The binder covers a surface of 4-oxalocrotonate tautomerase, from Pseudomonadota, made up of the exposed edge of the N-terminal β-strand, the helix lying beside it and the largely nonpolar groove between them. All structures here are modelled, and every change in binding is a computed estimate rather than a laboratory measurement.

Target sequence: MALISCDMRAGRTDAQKRKLAQGLMRAVSAATGETRNDIFLVIREGRGINFVEHGEHLPDYVEGAGNDRALLERLE

Starting minibinder, 87 residues: SRHYHNIVVPVRPDSGEPVVVNVDVPKSRFPRDRVGPLAEIVRQTVKFYYAIMAALPAGDDAALAAILRDARDRYPALWRNIKADFL

A model of the two together, with the target as the first chain:
Amino acid sequence: MALISCDMRAGRTDAQKRKLAQGLMRAVSAATGETRNDIFLVIREGRGINFVEHGEHLPDYVEGAGNDRALLERLE
Amino acid sequence: SRHYHNIVVPVRPDSGEPVVVNVDVPKSRFPRDRVGPLAEIVRQTVKFYYAIMAALPAGDDAALAAILRDARDRYPALWRNIKADFL
Repeated sequence: MALISCDMRAGRTDAQKRKLAQGLMRAVSAATGETRNDIFLVIREGRGINFVEHGEHLPDYVEGAGNDRALLERLE
Repeated sequence: SRHYHNIVVPVRPDSGEPVVVNVDVPKSRFPRDRVGPLAEIVRQTVKFYYAIMAALPAGDDAALAAILRDARDRYPALWRNIKADFL
């Protein structure tokens, strides 16, 4: 059984998470030969502060903002 | 794990959302030289799916066309999955 976990900031819709999961399961199934029924996938969401990039904690996700770095620069 | 390859793929899609994907596959069924290609398809899947999911609701037809054309031209296996999931 192949195992997939995805760590990301909270804020995506159910539909967006379903699409991401479908894409990852297809890609991993094709690469490994595992059927999708034999793949376990989990999405793990957290607040931005749980993520550190370039020595800085991230802000919470804002739909539509797009670029975390651009958002961080605006908050300075 | 001694029985699994642990493949950690940090991805920053063009949308700016950082994602870390971990894939564990059994060593008995998956040779080490296949790890790189698997990591690459995982990375591209996240990047393209996030880009499409950003462009569709924004109504950004030019961005969507460019994203879809790039997938079609460069990543045939990913393109098949994009067609199945979005088209």

The binder's second strand pairs with the target's edge, with backbone hydrogen bonds from binder V20, N22 and D24 to target D7, S5 and L3. Its first helix runs along the target helix, and its third helix reaches target K19 and R26. Each step mutates the running best, initially this starting design, and is compared with it. All mutations are in the binder.

Step 1 combines G16→S and F86→R, and is predicted to be deleterious. In the loop before the pairing strand, S16 gains a backbone hydrogen bond to target R9. In the third helix, F86 rests against target K19, whereas arginine finds no lasting partner. An aromatic ring plausibly suits the hydrocarbon stem of lysine better than another positive charge does, but either mutation could be responsible.

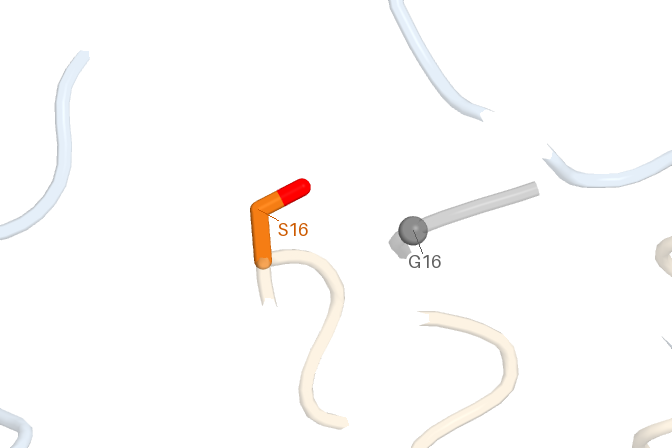
G16→S, with the old binder laid onto the new pose, the old residue in gray and the new in orange; target residues, blue in close-ups, are too distant to appear here. Each close-up shows one of several predicted models, with close polar atoms joined by dashes; the text goes by what most predictions agree on, which may be fewer bonds.

Step 2, P57→E in the first helix, is predicted to be neutral. The proline has no regular contact with the target, and the glutamate ends up near target E63. That offers a like charge and no new attraction, and the starting design stays in place.

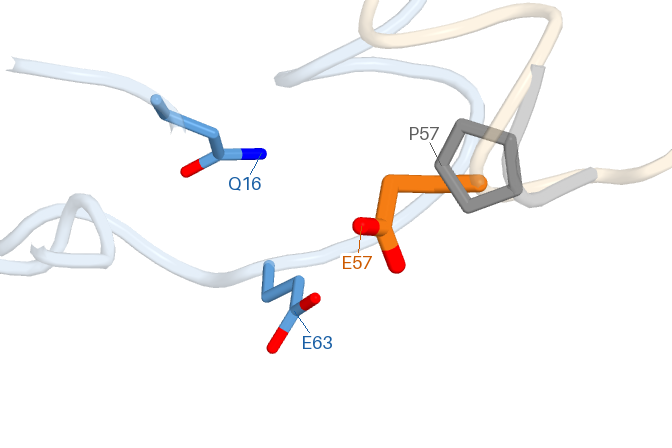
P57→E, shown with target Q16 and E63.

With Y49→L in step 3, predicted binding is much weaker. The tyrosine, on the first helix, lies over target K19 and G23, while leucine meets target L20 and G23. Glycine leaves a flat spot on a helix that a broad ring can cover, and the smaller, branched leucine may change how the helices sit together. Although a few contacts form elsewhere, binder V23 and L38 both lose target V28, and binder I41 loses target A27.

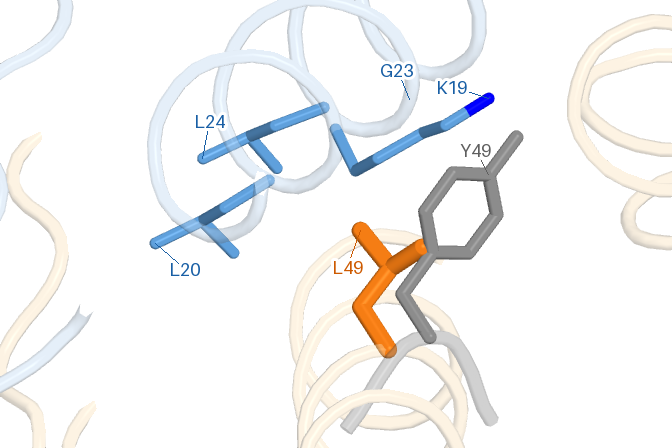
Y49→L beside target K19, L20, G23 and L24.

Step 4 pairs E17→I with M53→T and is strongly disfavored by the calculation. The loop glutamate forms a salt bridge with target R9, which isoleucine can only lean against. On the first helix, threonine keeps methionine's contact with target Q16, but nearby binder Y50 loses target L20, and binder D85 loosens its hold on target K19 and R26. Both the missing charge and the shorter helix side chain could contribute.

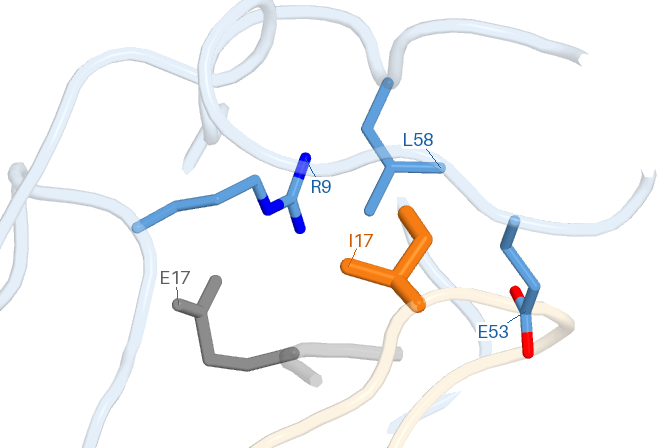
E17→I with target R9, E53 and L58, the old binder overlaid on the new pose.

In step 5, V25→A is predicted to be deleterious. This valine, at the end of the pairing strand, only grazes target A2 and T32, and alanine retains just the faint contact with T32. Such small differences hardly explain the result. One possibility is that β-branched valine supports the strand conformation better than alanine.

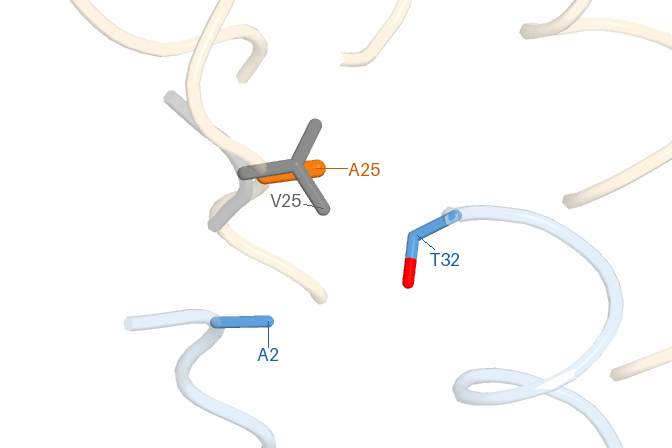
V25→A near target A2 and T32.

Step 6 makes F30→L, and predicted binding is stronger. The residue sits in the loop after the pairing strand, facing the end of the target helix. Phenylalanine contacts target T32, whereas leucine settles against target A31, which binder L38 now reaches too. Binder R29 trades its salt bridge with target E34 for contact with T32, and binder R34 gives up a hydrogen bond to the backbone of target A31. The smaller side chain may allow a snugger nonpolar fit that outweighs these polar losses. This variant becomes the running best.

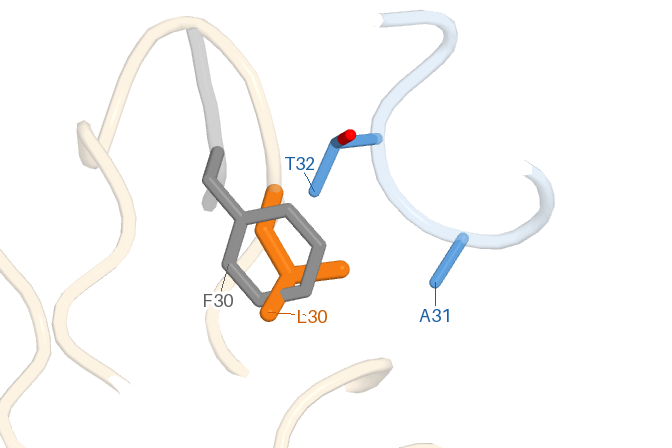
F30→L alongside target A31 and T32.

A84→R, in step 7, leaves predicted binding about the same. The third-helix alanine only brushes target R26. Arginine lies against it, but brings a like charge close, and binder D85 loses its own packing there. The gain and the costs may cancel, and the mutation is not kept.

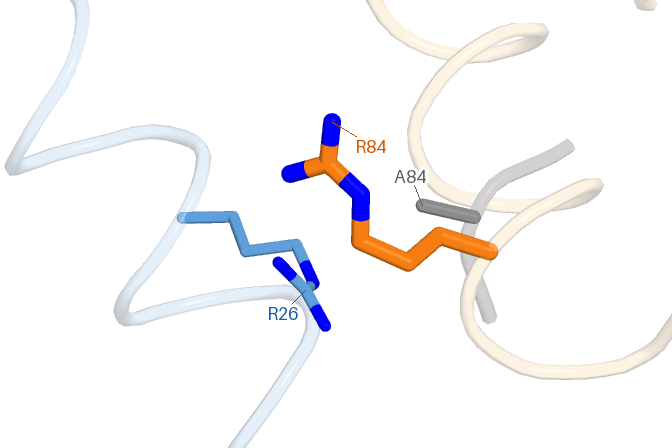
A84→R next to target R26.

Step 8 introduces Y50→F and A54→D on the first helix, and the pair is predicted to be beneficial. F50 keeps the tyrosine's contacts with target R12 and L20 and adds target M8, suggesting that the ring fits this greasy patch better without its hydroxyl. One turn along, A54 has no consistent partner, while D54 forms a salt bridge with target R12. Binder E17 also rearranges, leaving target R9, easing its charge conflict with target D68 and meeting target Y61. Neither mutation is tested alone, so the credit cannot be divided. Both join L30 in the running best.

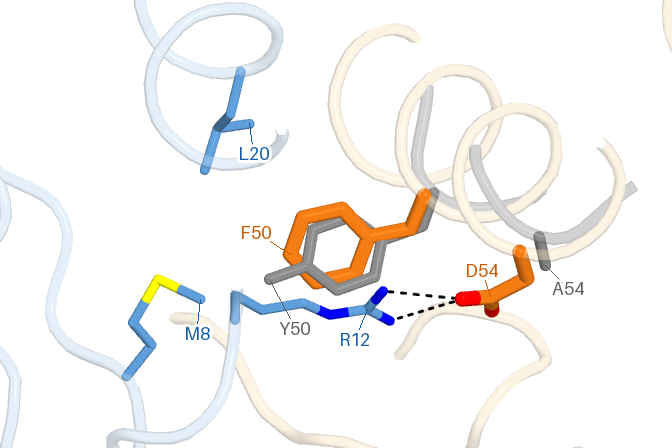
Y50→F and A54→D with target M8, R12 and L20.

The calculation disfavors step 9, V25→F with F50→M. Strand position 25 touches target T32 with either side chain, so the larger ring gains no new partner. Methionine at 50 still reaches target M8 and R12 but not L20, and binder E17 switches its salt bridge from target R12 back to R9. A flexible chain may fill the patch less well than a ring, though losing the strand valine could matter too.

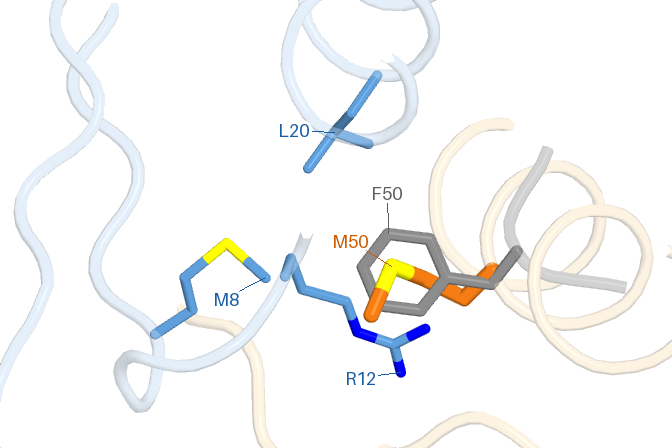
F50→M among target M8, R12 and L20.

Step 10, R29→T plus T45→S, is predicted to be neutral. In the loop, threonine preserves arginine's contact with target T32 but not E34. On the first helix, serine only skims target G23 and L24, where threonine sits more closely. Neither of the diminished contacts appears essential, and the running best is unchanged.

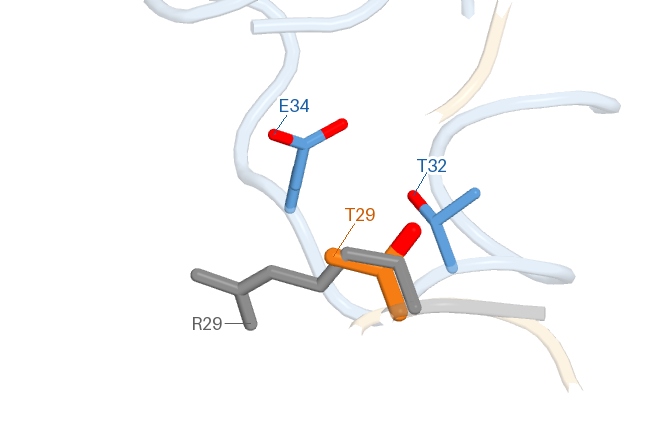
R29→T, shown with target T32 and E34.

In step 11, L30→P and F86→V give weaker predicted binding. Proline loses leucine's contact with target A31 and scarcely reaches T32, while valine loses the ring's contact with target K19. Binder V21 also comes away from target C6 and L24. Nonpolar contact is thus lost at separate sites, and proline may constrain the loop as well, but the effects cannot be separated.

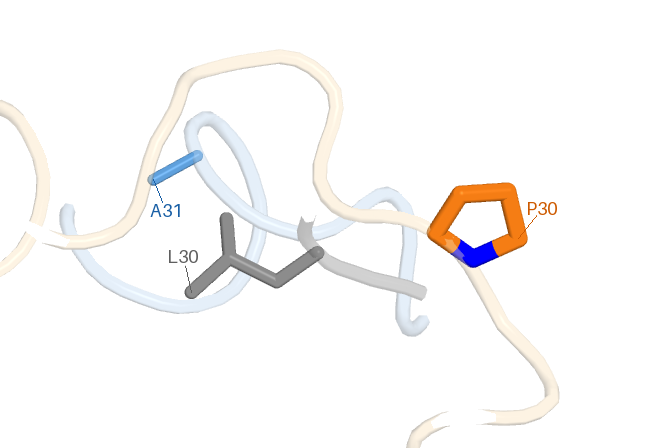
L30→P beside target A31.

Step 12 tries P57→E again, now on the updated running best, and it is predicted to be neutral. As before, a proline with no stable target contact gives way to a glutamate near target E63. The position seems peripheral in both backgrounds, and proline stays.

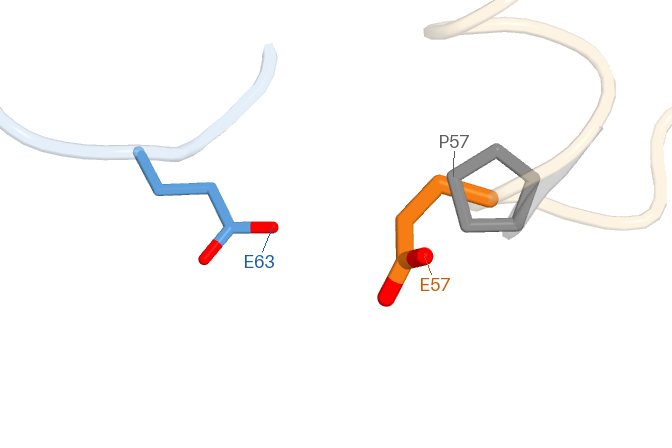
P57→E near target E63.

Step 13 brings V42→L and D85→Q, with little change in predicted binding. Position 42, on the first helix, makes only glancing contact around target L24 with either residue. In the third helix, glutamine gives up aspartate's salt bridge with target R26, but hydrogen bonds to the backbone of target K19 and G23 and rests on Q22. These contacts may compensate for the lost charge pair. Neither mutation is carried forward.

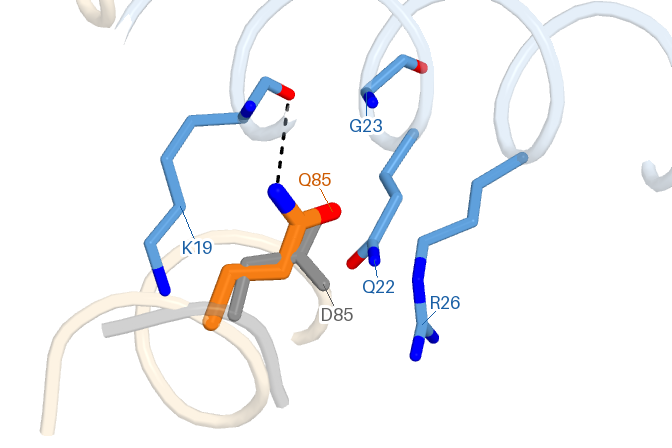
D85→Q with target K19, Q22, G23 and R26.

V20→L and D54→K, together in step 14, are predicted to be deleterious. Leucine preserves the strand's backbone pairing with target D7, although it generally favors strands less than valine. Lysine at 54 loses the salt bridge to target R12 and only just reaches target D68. Reversing the charge beside an arginine is the more obvious explanation, but the strand mutation cannot be excluded.

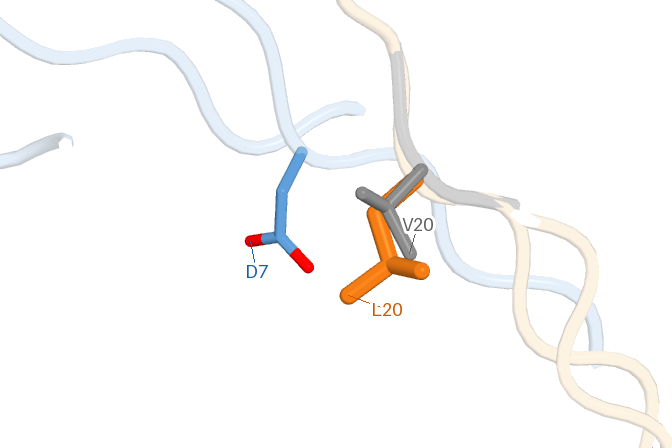
V20→L opposite target D7.

Step 15 combines E17→V and V21→L, and predicted binding is much weaker. In the running best, E17 forms a salt bridge with target R12, lies against Y61 and makes a backbone hydrogen bond to D68. Valine replaces all this with marginal contacts. On the strand, L21 still meets target C6 and L24, but binder V23 loses target V28, perhaps because the extra bulk disturbs the groove. As in step 4, a large loss accompanies a nonpolar residue at 17, again with a second mutation present.

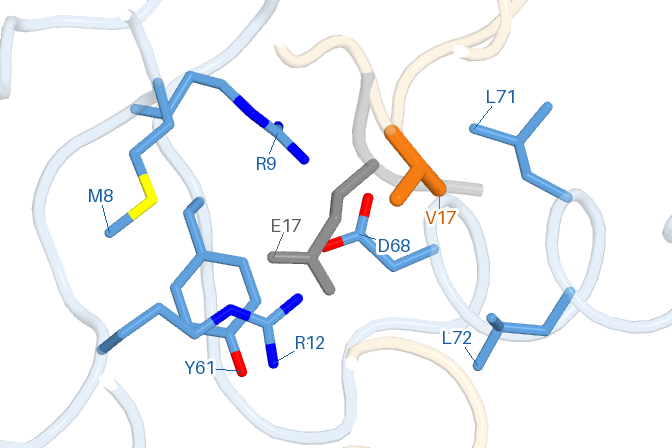
E17→V with nearby target residues, including R9, R12, Y61 and D68.

For step 16, D24→Y with N81→Y, the calculation shows no real preference. Position 24 keeps its pairing with target L3, as a backbone interaction can despite a very different side chain. In the third helix, Y81 adds target A27 to asparagine's contact with R26. Binder L30 and T45 lose target A31 and L24 respectively, which may offset that gain, and the pair is set aside.

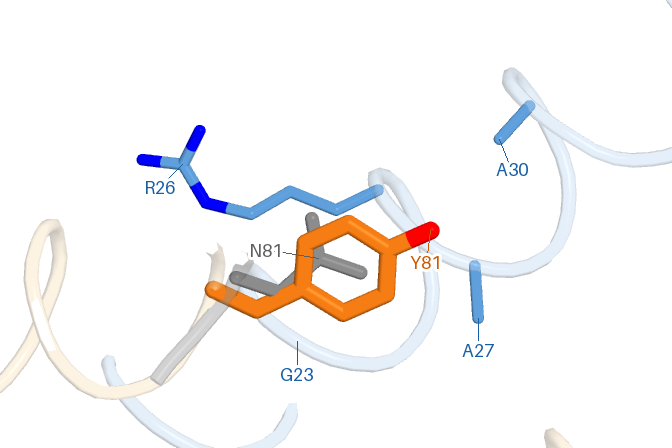
N81→Y alongside target G23, R26, A27 and A30.

Step 17, N81→A, is predicted to be neutral. Alanine hardly reaches target R26, which the asparagine lies against, and binder D85 also loses its packing on that arginine. Since both a larger and a smaller residue are tolerated, position 81 probably contributes little. The running best retains asparagine.

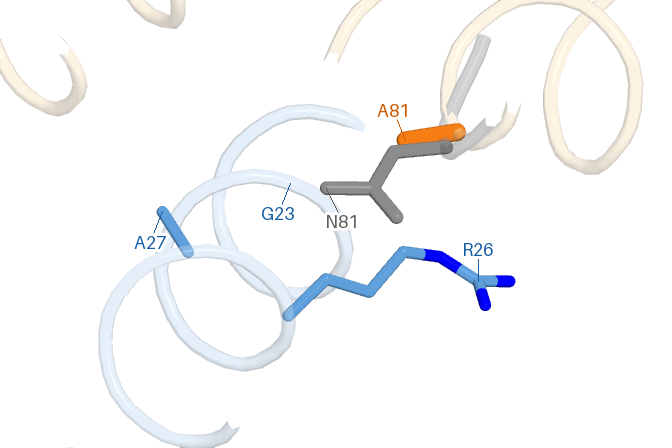
N81→A near target G23, R26 and A27.

In step 18, T45→L and F86→W leave predicted binding essentially level. Leucine covers target G23 and L24 as threonine does, and tryptophan takes over phenylalanine's place on target K19. Binder L38 and I41 lose target V28 and A27 respectively, so the added bulk seems to be accommodated by some rearrangement, without net benefit. Neither mutation is kept.

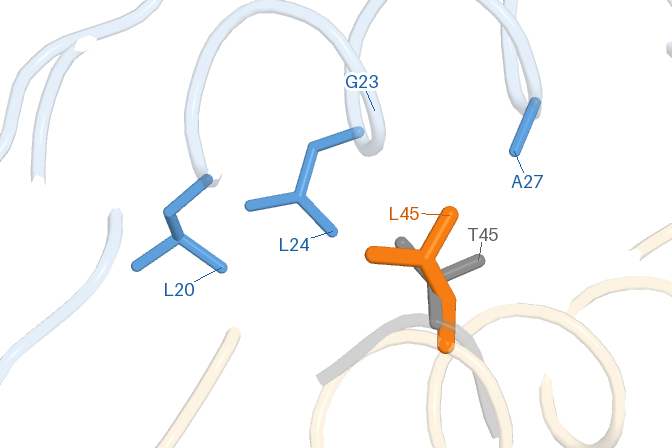
T45→L with target L20, G23, L24 and A27.

The best design overall is the one from step 8, carrying F30→L, Y50→F and A54→D. Its predicted binding is much stronger than that of the starting design, and its interface is modelled with confidence.

Final sequence: SRHYHNIVVPVRPDSGEPVVVNVDVPKSRLPRDRVGPLAEIVRQTVKFYFAIMDALPAGDDAALAAILRDARDRYPALWRNIKADFL

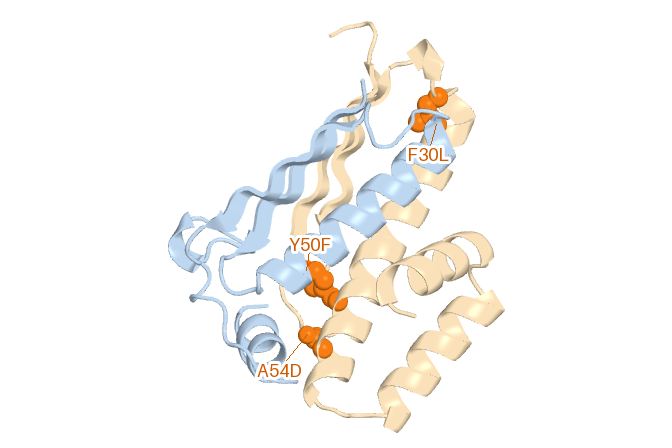
The whole final complex, with the target in pale blue, the binder in pale orange and the side chains that differ from the start as orange spheres.

Against this target, the predictions favor a binder that pairs with the exposed strand through positions 20, 22 and 24, and covers the neighboring groove and helix with well-fitted nonpolar side chains. That means valines at binder 21, 23 and 25, leucine at 30 against target A31, tyrosine at 49 over target K19 and G23, and phenylalanine at 50 against target M8 and L20. Single mutations support the choices at 25, 30 and 49 most directly. Paired mutations also point to acidic residues at binder 17 and 54, flanking target R12, and to an aromatic ring at 86 on target K19.

The calculation disfavors replacing Y49 with leucine or trimming V25 to alanine. With less certainty about the individual cause, it also argues against a nonpolar residue at 17, proline at 30, methionine at 50, a positive charge at 54 and loss of the ring at 86. Binder positions 29, 42, 45, 57, 81, 84 and 85, along with the side chain at 24, tolerate the substitutions tried but show no predicted gain from them.